User: What surface does this nanobody cover on its target, a bacterial putative addiction module antidote protein?

Target: MTLETMPFDIAEHLNTPEEIREFLQEVAATGDESDFIHALSTAARAKGMTEIAKKVGVTRSSLYRSLAKSGNPRFSTIYKVTKALGVKLVVV

Starting nanobody: QLQLVESGGGLVQAGGSMRLSCAASRNIRNYLFGWHRQAPGKQRELVAKIIGTATNYADSVKGRFTISRDNTKNTVYLQMNSLKVEDTAVYYCAALDLLGEPAYWGQGTQVTVSS

Predicted complex (target, then binder):
């Protein structure tokens, strides 16, 4: 894989499961709940919003709305998205 | 506003090693970091990037270059081994805020590999 110049969209830099996991971990450690919800949207875009929405059991547009700034996702939605991304939630 | 200062460049013989440093003006945890390079007459290219502990490399440098970070020193490193003349370039450190834009760039450091 040949790397390009660094684009401004974080989603374009999330090319491996490890990168997605590390991205979410850093945002969770340093941001608030709104930051983390937005990071899930970014990670879902990186993986493919249609694929993630299918795994969660909602439409693509419904998922976009749930993870948007104005959205108020249920925890069950958040959990399903993390699972669809292949990320484990752990308490330390 | 994040400021980035590269150092460690210079002249090195082919086959040699060199470590570049990118000192940041504040805590680096909230950033994705990348090293880019630009050879004369060529477009700038991403060489290596790091998010947390996840790293990724351009094919041309895999196995020879290692990106790393030290959050306690607010510094990102590029260890370059088995250097080739083709690695001659100005190397730039760049950072992208994980919580949103903008991107920040250093001023660059010259690396010259002689045969």
């Amino acid at each position: 894989m040949t790397l390009e110049t660094m684009p401004f969209d974080i989603a374009e830099h999330l090319n491996t499961p490890e990168e997605i996991r590390e991205f979410l971990q850093e945002v969770a450690a340093t941001g608030d709940e709104s930051d983390f919800i937005h990071a899930l949207s970014t990670a879902a875009r990186a993986k493919g919003m249609t694929e993630i929405a299918k795994k969660v059991g909602v439409t693509r547009s419904s998922l976009y709305r749930s993870l948007a700034k104005s959205g108020n996702p249920r925890f069950s939605t958040i959990y399903k998205v993390t699972k669809a991304l292949g990320v484990k939630l752990v308490v330390v | 506003q994040l400021q980035l200062v590269e150092s460690g460049g210079g002249l090195v013989q082919a086959g040699g090693s060199m470590r570049l440093s990118c000192a940041a003006s504040r805590n680096i945890r909230n950033y994705l970091f990348g090293w880019h390079r630009q050879a004369p007459g060529k477009q700038r290219e991403l060489v290596a990037k790091i998010i947390g502990t996840a790293t990724n490399y351009a094919d041309s440098v895999k196995g020879r270059f290692t990106i790393s970070r030290d959050n306690t020193k607010n510094t990102v490193y590029l260890q370059m081994n088995s250097l080739k003349v083709e690695d001659t370039a100005v190397y730039y450190c760049a950072a992208l805020d994980l919580l949103g834009e903008p991107a920040y760039w250093g001023q660059g450091t010259q690396v010259t590999v002689s045969s």

Reply: It covers a mostly helical patch, where the target's hydrophobic F8, I10, F23 and V27 lie alongside its acidic E18, E19, E22 and E26. All structures and binding effects here are computed, and none are measured. Numbering is sequential along each chain, with no antibody scheme. Each variant is compared with the reference, the best design so far.

User: Binder R29 in CDR1 forms a salt bridge with target E26 and rests on T30, while binder G52 in CDR2 grazes target E22 and E26. What is your verdict on R29→E with G52→S: a help, a hindrance, or neither?

Reply: A large predicted hindrance. The pose shifts, and although S52 hydrogen-bonds to target E22, binder E29 hardly reaches target E26. Repulsion between those two acids is a plausible cause, though neither replacement is tested alone.

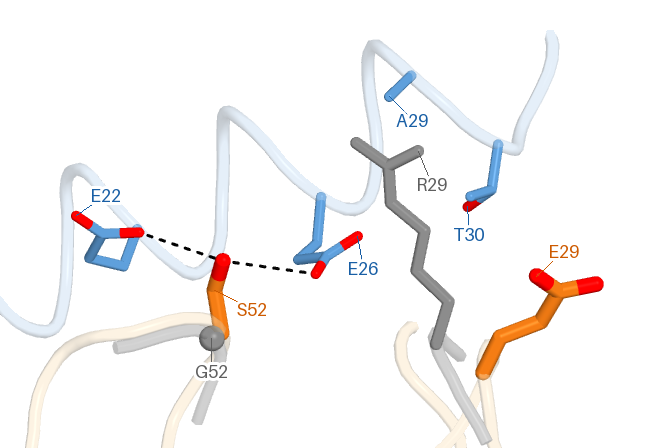
R29→E and G52→S, with old side chains gray, new ones orange, and target E22, E26, A29 and T30 blue. Here and below, any dashes link polar atoms that lie close in one sampled model; only those that persist from model to model count as bonds in the text.

User: Binder F33 only brushes target M6, and G52 sits by target E22 and E26. If I introduce F33→L and G52→Y, does binding go down?

Reply: Yes, predicted binding drops steeply, and no reliable pose emerges. The rigid tyrosine ring may fit poorly, or losing F33 may disturb the nanobody's fold.

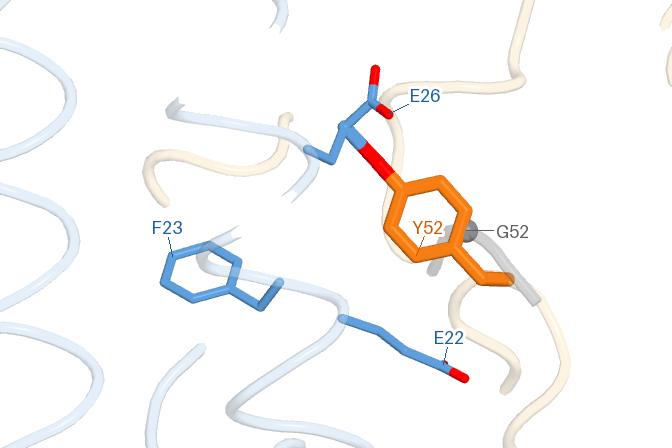
G52→Y beside target E22, F23 and E26.

User: In CDR2, I51 lies against target E19, E22 and F23, and T53 hydrogen-bonds to target E22. After I51→V and T53→R, how well does it bind?

Reply: Better than before, by prediction, so this becomes the reference. V51 keeps the same partners, while R53 retains a backbone hydrogen bond to target E22 and adds packing and a salt bridge there. Binder L98 also trades target E26 for V27. The new charge pair may explain the gain, but valine could contribute.

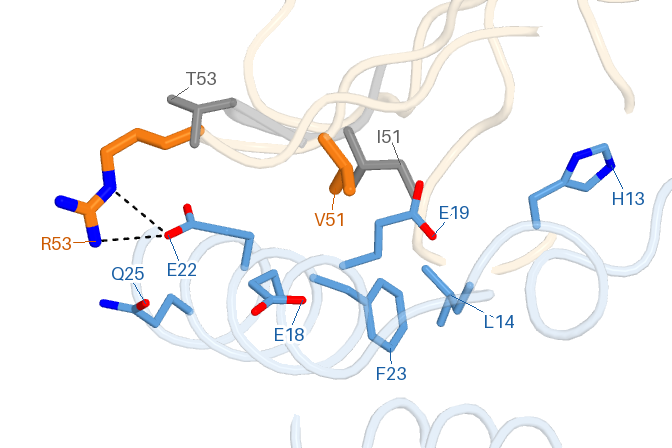
I51→V and T53→R near target E19, E22 and F23.

User: Binder N30 hydrogen-bonds to target T30, and V51 covers target E19, E22 and F23. If the reference acquires N30→H and V51→A, which way does binding move?

Reply: Far downward, in the prediction, with no dependable pose. Alanine may be too short to cover target F23, although histidine could share the blame.

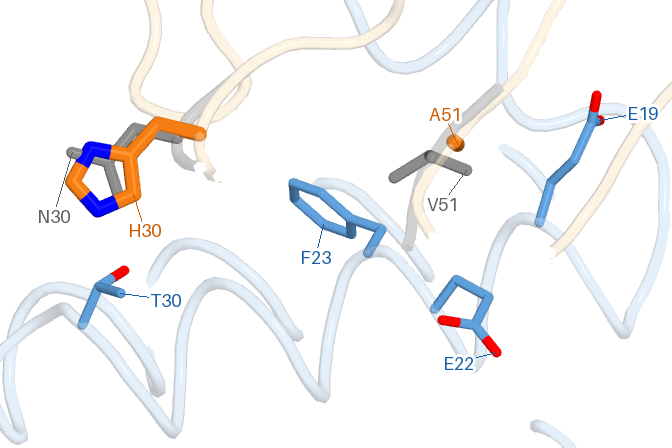
V51→A and N30→H with target E19, E22, F23 and T30.

User: E101 in CDR3 has no lasting contact with the target. Is E101→R a help, a hindrance, or neither?

Reply: Neither, really, as modelled, and the reference stays. Arginine finds no steady partner either, which probably explains why reversing the charge matters so little.

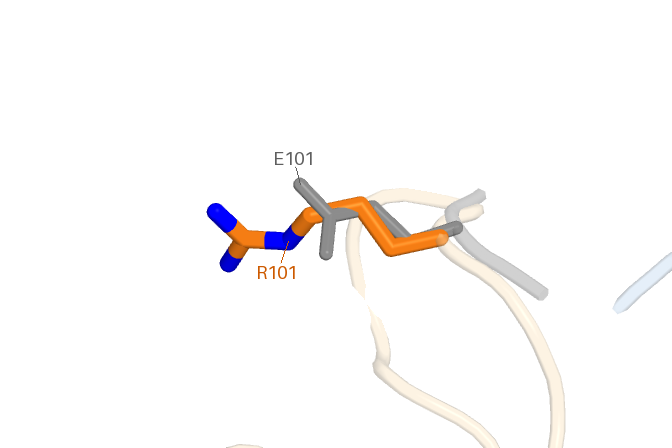
E101→R, with no target residue near enough to draw.

User: A54 in CDR2 nestles against target E18, E19 and E22. So if I introduce A54→K, does binding go down?

Reply: Yes, it is predicted to fall sharply, leaving no convincing pose. Lysine looks attractive beside three glutamates, but this snug position probably lacks room for it.

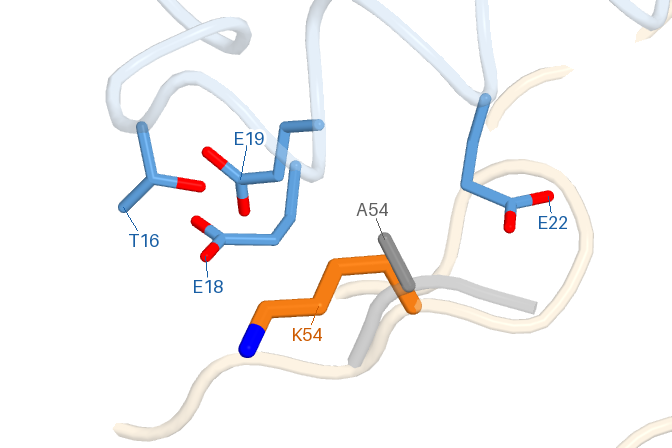
A54→K among target T16, E18, E19 and E22.

User: Binder A54 touches those glutamates, and L98 in CDR3 rests on target F23 and V27. After A54→N and L98→H, how well does it bind?

Reply: Much less well, the prediction says, and the pose is uncertain. Asparagine may crowd the helix, and polar histidine may suit the hydrophobic patch poorly. Either could be responsible.

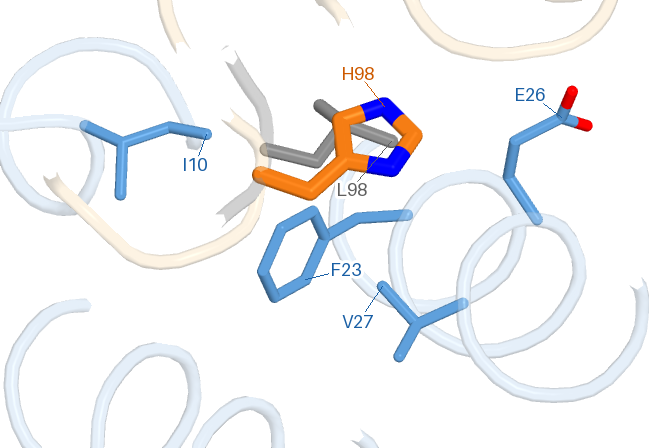
L98→H facing target I10, F23, E26 and V27.

User: Binder A103 leans on target F8, and L98 on target F23 and V27. Supposing the reference acquires L98→V and A103→D, where does binding go?

Reply: Steeply downward, as computed. V98 still meets target F23 and V27, along with I10, but D103 only skims target M6 and F8. A short, charged aspartate may cover that ring poorly, though valine's smaller bulk could also matter.

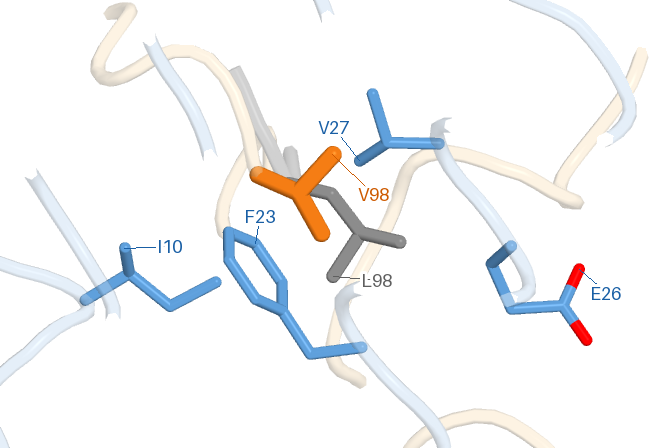
L98→V with target I10, F23, E26 and V27.

User: Binder D97 grazes target I10, next to L98 on target F23 and V27. What is your verdict on D97→Y with L98→F?

Reply: Neither help nor hindrance is predicted, so the pair is not kept. Y97 remains marginal, while F98 keeps both partners and adds target E26. The patch seems to accept an aromatic ring without clearly rewarding it.

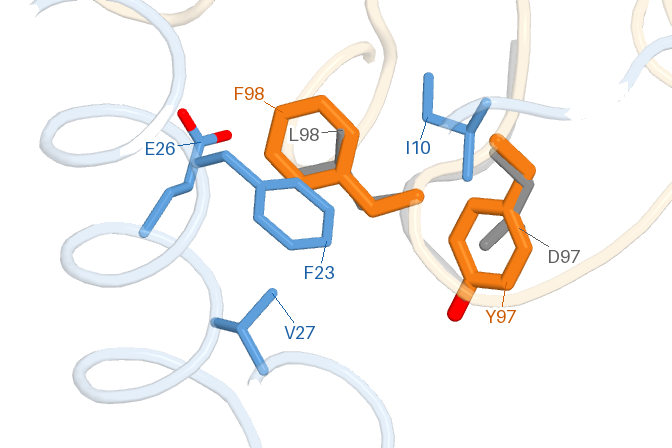
L98→F and D97→Y near target I10, F23, E26 and V27.

User: Binder P102 has no steady target contact, and A103 touches target F8. If I introduce P102→G and A103→E, does binding drop?

Reply: No, predicted binding goes up, and both replacements join the reference. G102 has no steady partner and E103 still lies against target F8, so the contacts do not explain the gain. Exchanging proline for glycine might let the loop settle more comfortably.

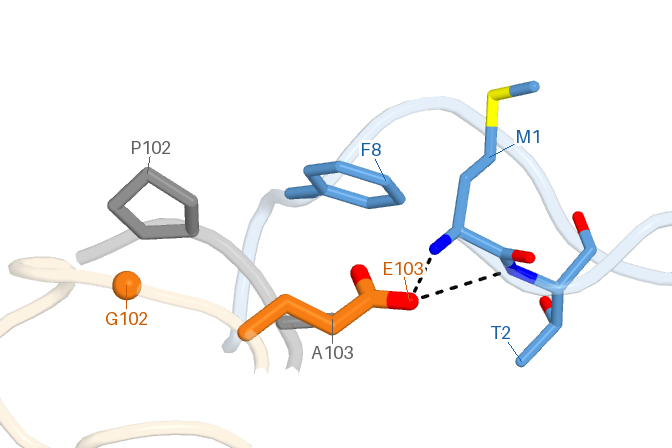
A103→E and P102→G near target M1, T2 and F8.

User: K49 in CDR2 hydrogen-bonds to target N15 and the H13 backbone, and pairs with target E19. Binder G52 skims target E22 and E26. After K49→R and G52→R, how well does it bind?

Reply: Less well than before, by prediction. R52 forms salt bridges with target E22 and E26, but R49 loses the bond to target N15, and binder L32 and L98 let go of target I10 and V27, respectively. Extra charge pairs apparently fail to offset the disturbed fit.

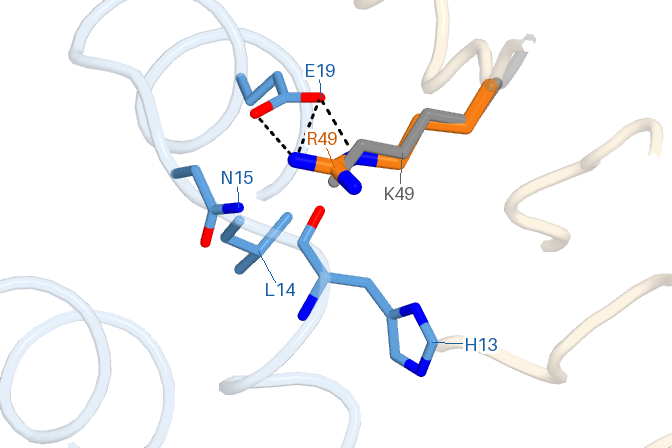
K49→R beside target H13, L14, N15 and E19.

User: Binder V51 contacts target E19, E22 and F23, and R53 pairs with target E22. If the reference takes on V51→G and R53→W, which way does binding move?

Reply: A long way down, as modelled, with no trustworthy pose. Glycine removes a hydrophobic side chain and tryptophan removes a positive charge, so CDR2 probably loses two supports together.

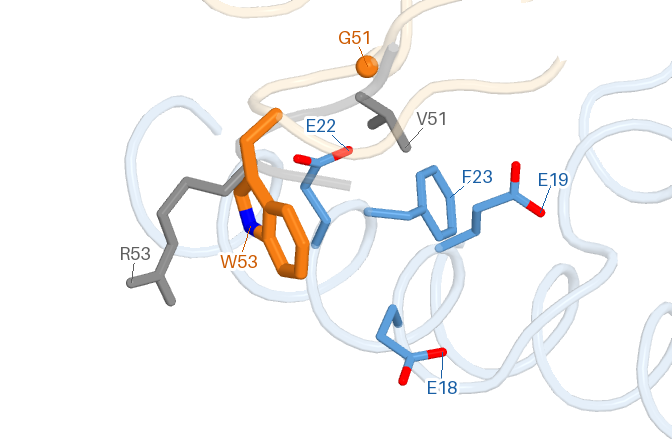
R53→W and V51→G with target E18, E19, E22 and F23.

User: Binder G52 lightly touches target E22 and E26, beside the R53 salt bridge. Do G52→N and R53→K help, hinder, or neither?

Reply: Neither, in the prediction, and the reference stands. K53 keeps the backbone hydrogen bond but lacks the salt bridge, while N52 hydrogen-bonds to target E22 and rests against E26. The gains and losses may cancel.

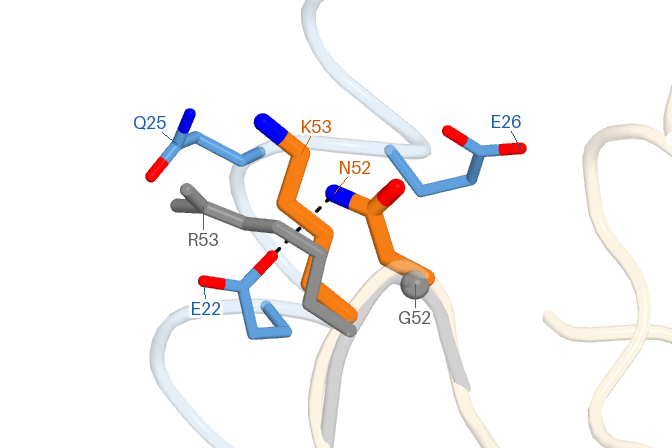
G52→N and R53→K by target E22, Q25 and E26.

User: Binder K49 links target H13, N15 and E19, and L98 now covers target I10, F23 and V27. With K49→H and L98→F, does binding go down?

Reply: Yes, it is expected to drop. H49 hydrogen-bonds to target E19, but the salt bridge and the bonds to target H13 and N15 disappear. F98 keeps leucine's partners and is tolerated in the earlier pairing, so losing lysine is the likelier cause.

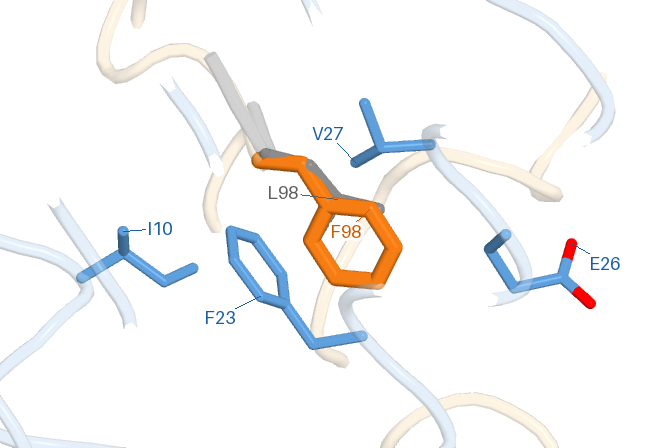
L98→F against target I10, F23, E26 and V27.

User: L32 in CDR1 sits on target I10 and H13, and L98 on target I10, F23 and V27. After L32→Y and L98→M, how does binding fare?

Reply: Far worse, as computed. Y32 retains only target H13, and M98 lies on target F23 and E26. Neither holds target I10, which suggests that poorer hydrophobic coverage is the cost.

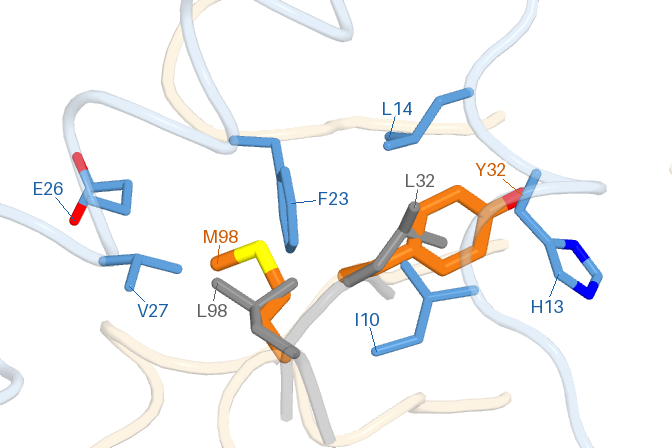
L98→M and L32→Y around target I10, H13, F23, E26 and V27.

User: Binder E103 rests on target F8. If the reference acquires E103→R, which direction does binding take?

Reply: Probably none: the prediction stays flat, and glutamate remains. Arginine also lies against target F8, suggesting that contact with the ring matters more than the sign of the charge.

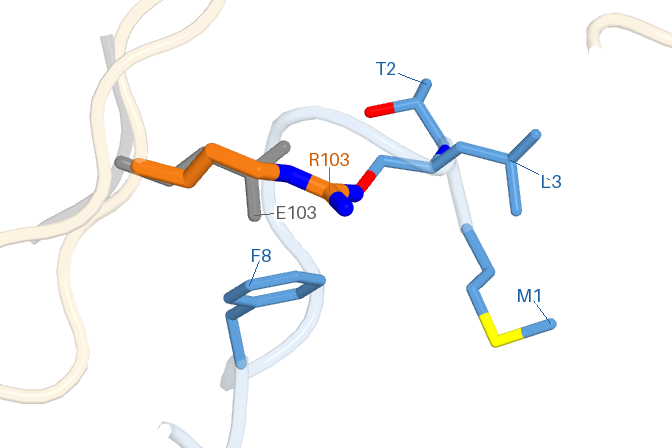
E103→R near target M1, T2, L3 and F8.

User: Binder L96 touches target I10 and H13, with E103 on target F8. What is your verdict on L96→V plus E103→Y?

Reply: No real change is predicted, so neither is carried forward. V96 contacts target F8, I10 and H13, and Y103 stays on target F8. The surface apparently remains adequately covered.

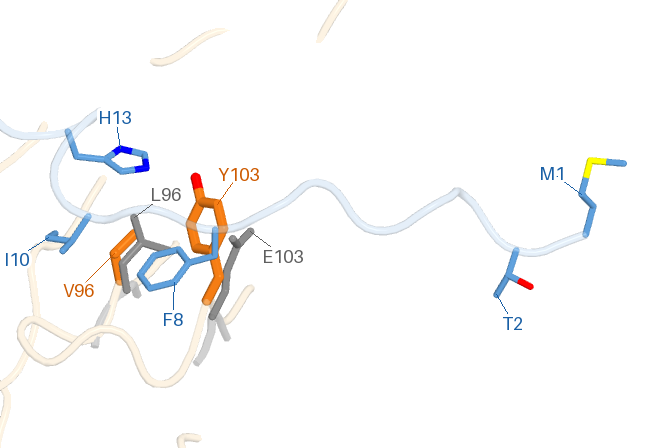
E103→Y and L96→V with target F8, I10 and H13.

User: Binder N30 hydrogen-bonds to target T30. So if I introduce N30→K, does binding go down?

Reply: No, modelled binding goes up, making this the reference. K30 rests against target T30 in place of the hydrogen bond, and binder R29 gains packing against target E26. Lysine's long chain and positive charge may suit this acidic target, though it makes no salt bridge itself.

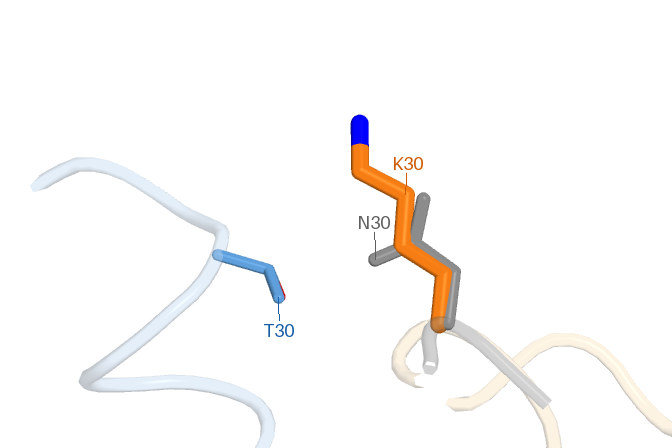
N30→K beside target T30.

User: Binder K30 lies on target T30, and L32 on target I10 and H13. After K30→H and L32→E, how well does it bind?

Reply: Much less well, by prediction. H30 still meets target T30, but E32 only brushes target H13 and L14. Binder R69 also loses its salt bridge to target E26, and L98 its contact with target V27. Putting an acid where leucine covers a hydrophobic surface is a likely cause, though histidine may contribute.

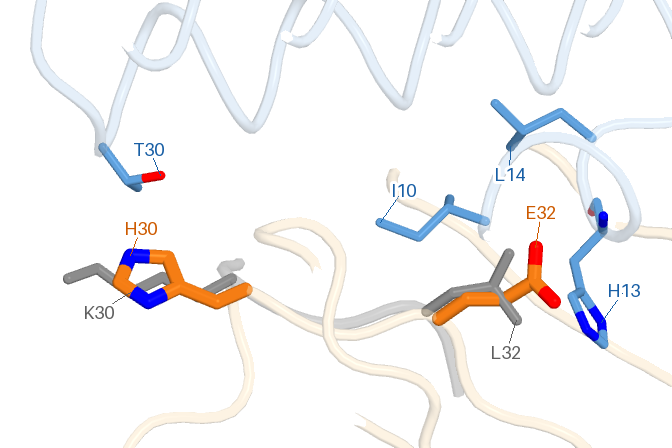
L32→E and K30→H with target I10, H13, L14 and T30.

User: Which design comes out best overall?

Reply: The one carrying N30→K, I51→V, T53→R, P102→G and A103→E. It is predicted to bind far better than the starting nanobody, with a confidently modelled interface.

Its sequence: QLQLVESGGGLVQAGGSMRLSCAASRNIRKYLFGWHRQAPGKQRELVAKIVGRATNYADSVKGRFTISRDNTKNTVYLQMNSLKVEDTAVYYCAALDLLGEGEYWGQGTQVTVSS

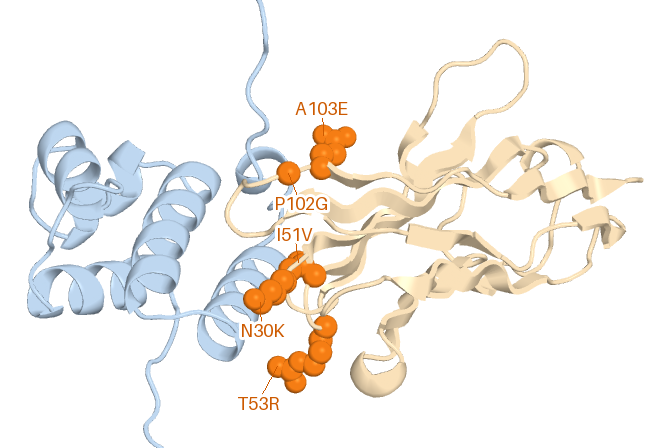
The final complex, with the target pale blue, the binder pale orange, and side chains that differ from the start as orange spheres.

User: What does this target want from a binder?

Reply: The predictions favor well-placed positive charges along the acidic helix: binder K49 at target E19, R53 at target E22, and R29 and framework R69 at target E26. They also favor lysine at binder position 30, against target T30.

Beside these, they favor hydrophobic cover: binder L32 and L96 over target I10 and H13, V51 and L98 on target F23, and L98 and L99 on target V27. Binder position 54 does best as the small alanine. G102 with E103 is favored as a pair, although position 103 accepts other long side chains and is not a steady contact in the final model.

The clearest thing to avoid is lysine at binder position 54. Paired replacements also argue, less directly, against acids at 29 or 32, shrinking 51 below valine, polar histidine at 98, and replacing K49. Positive charge appears to help only where it fits without disturbing the packing.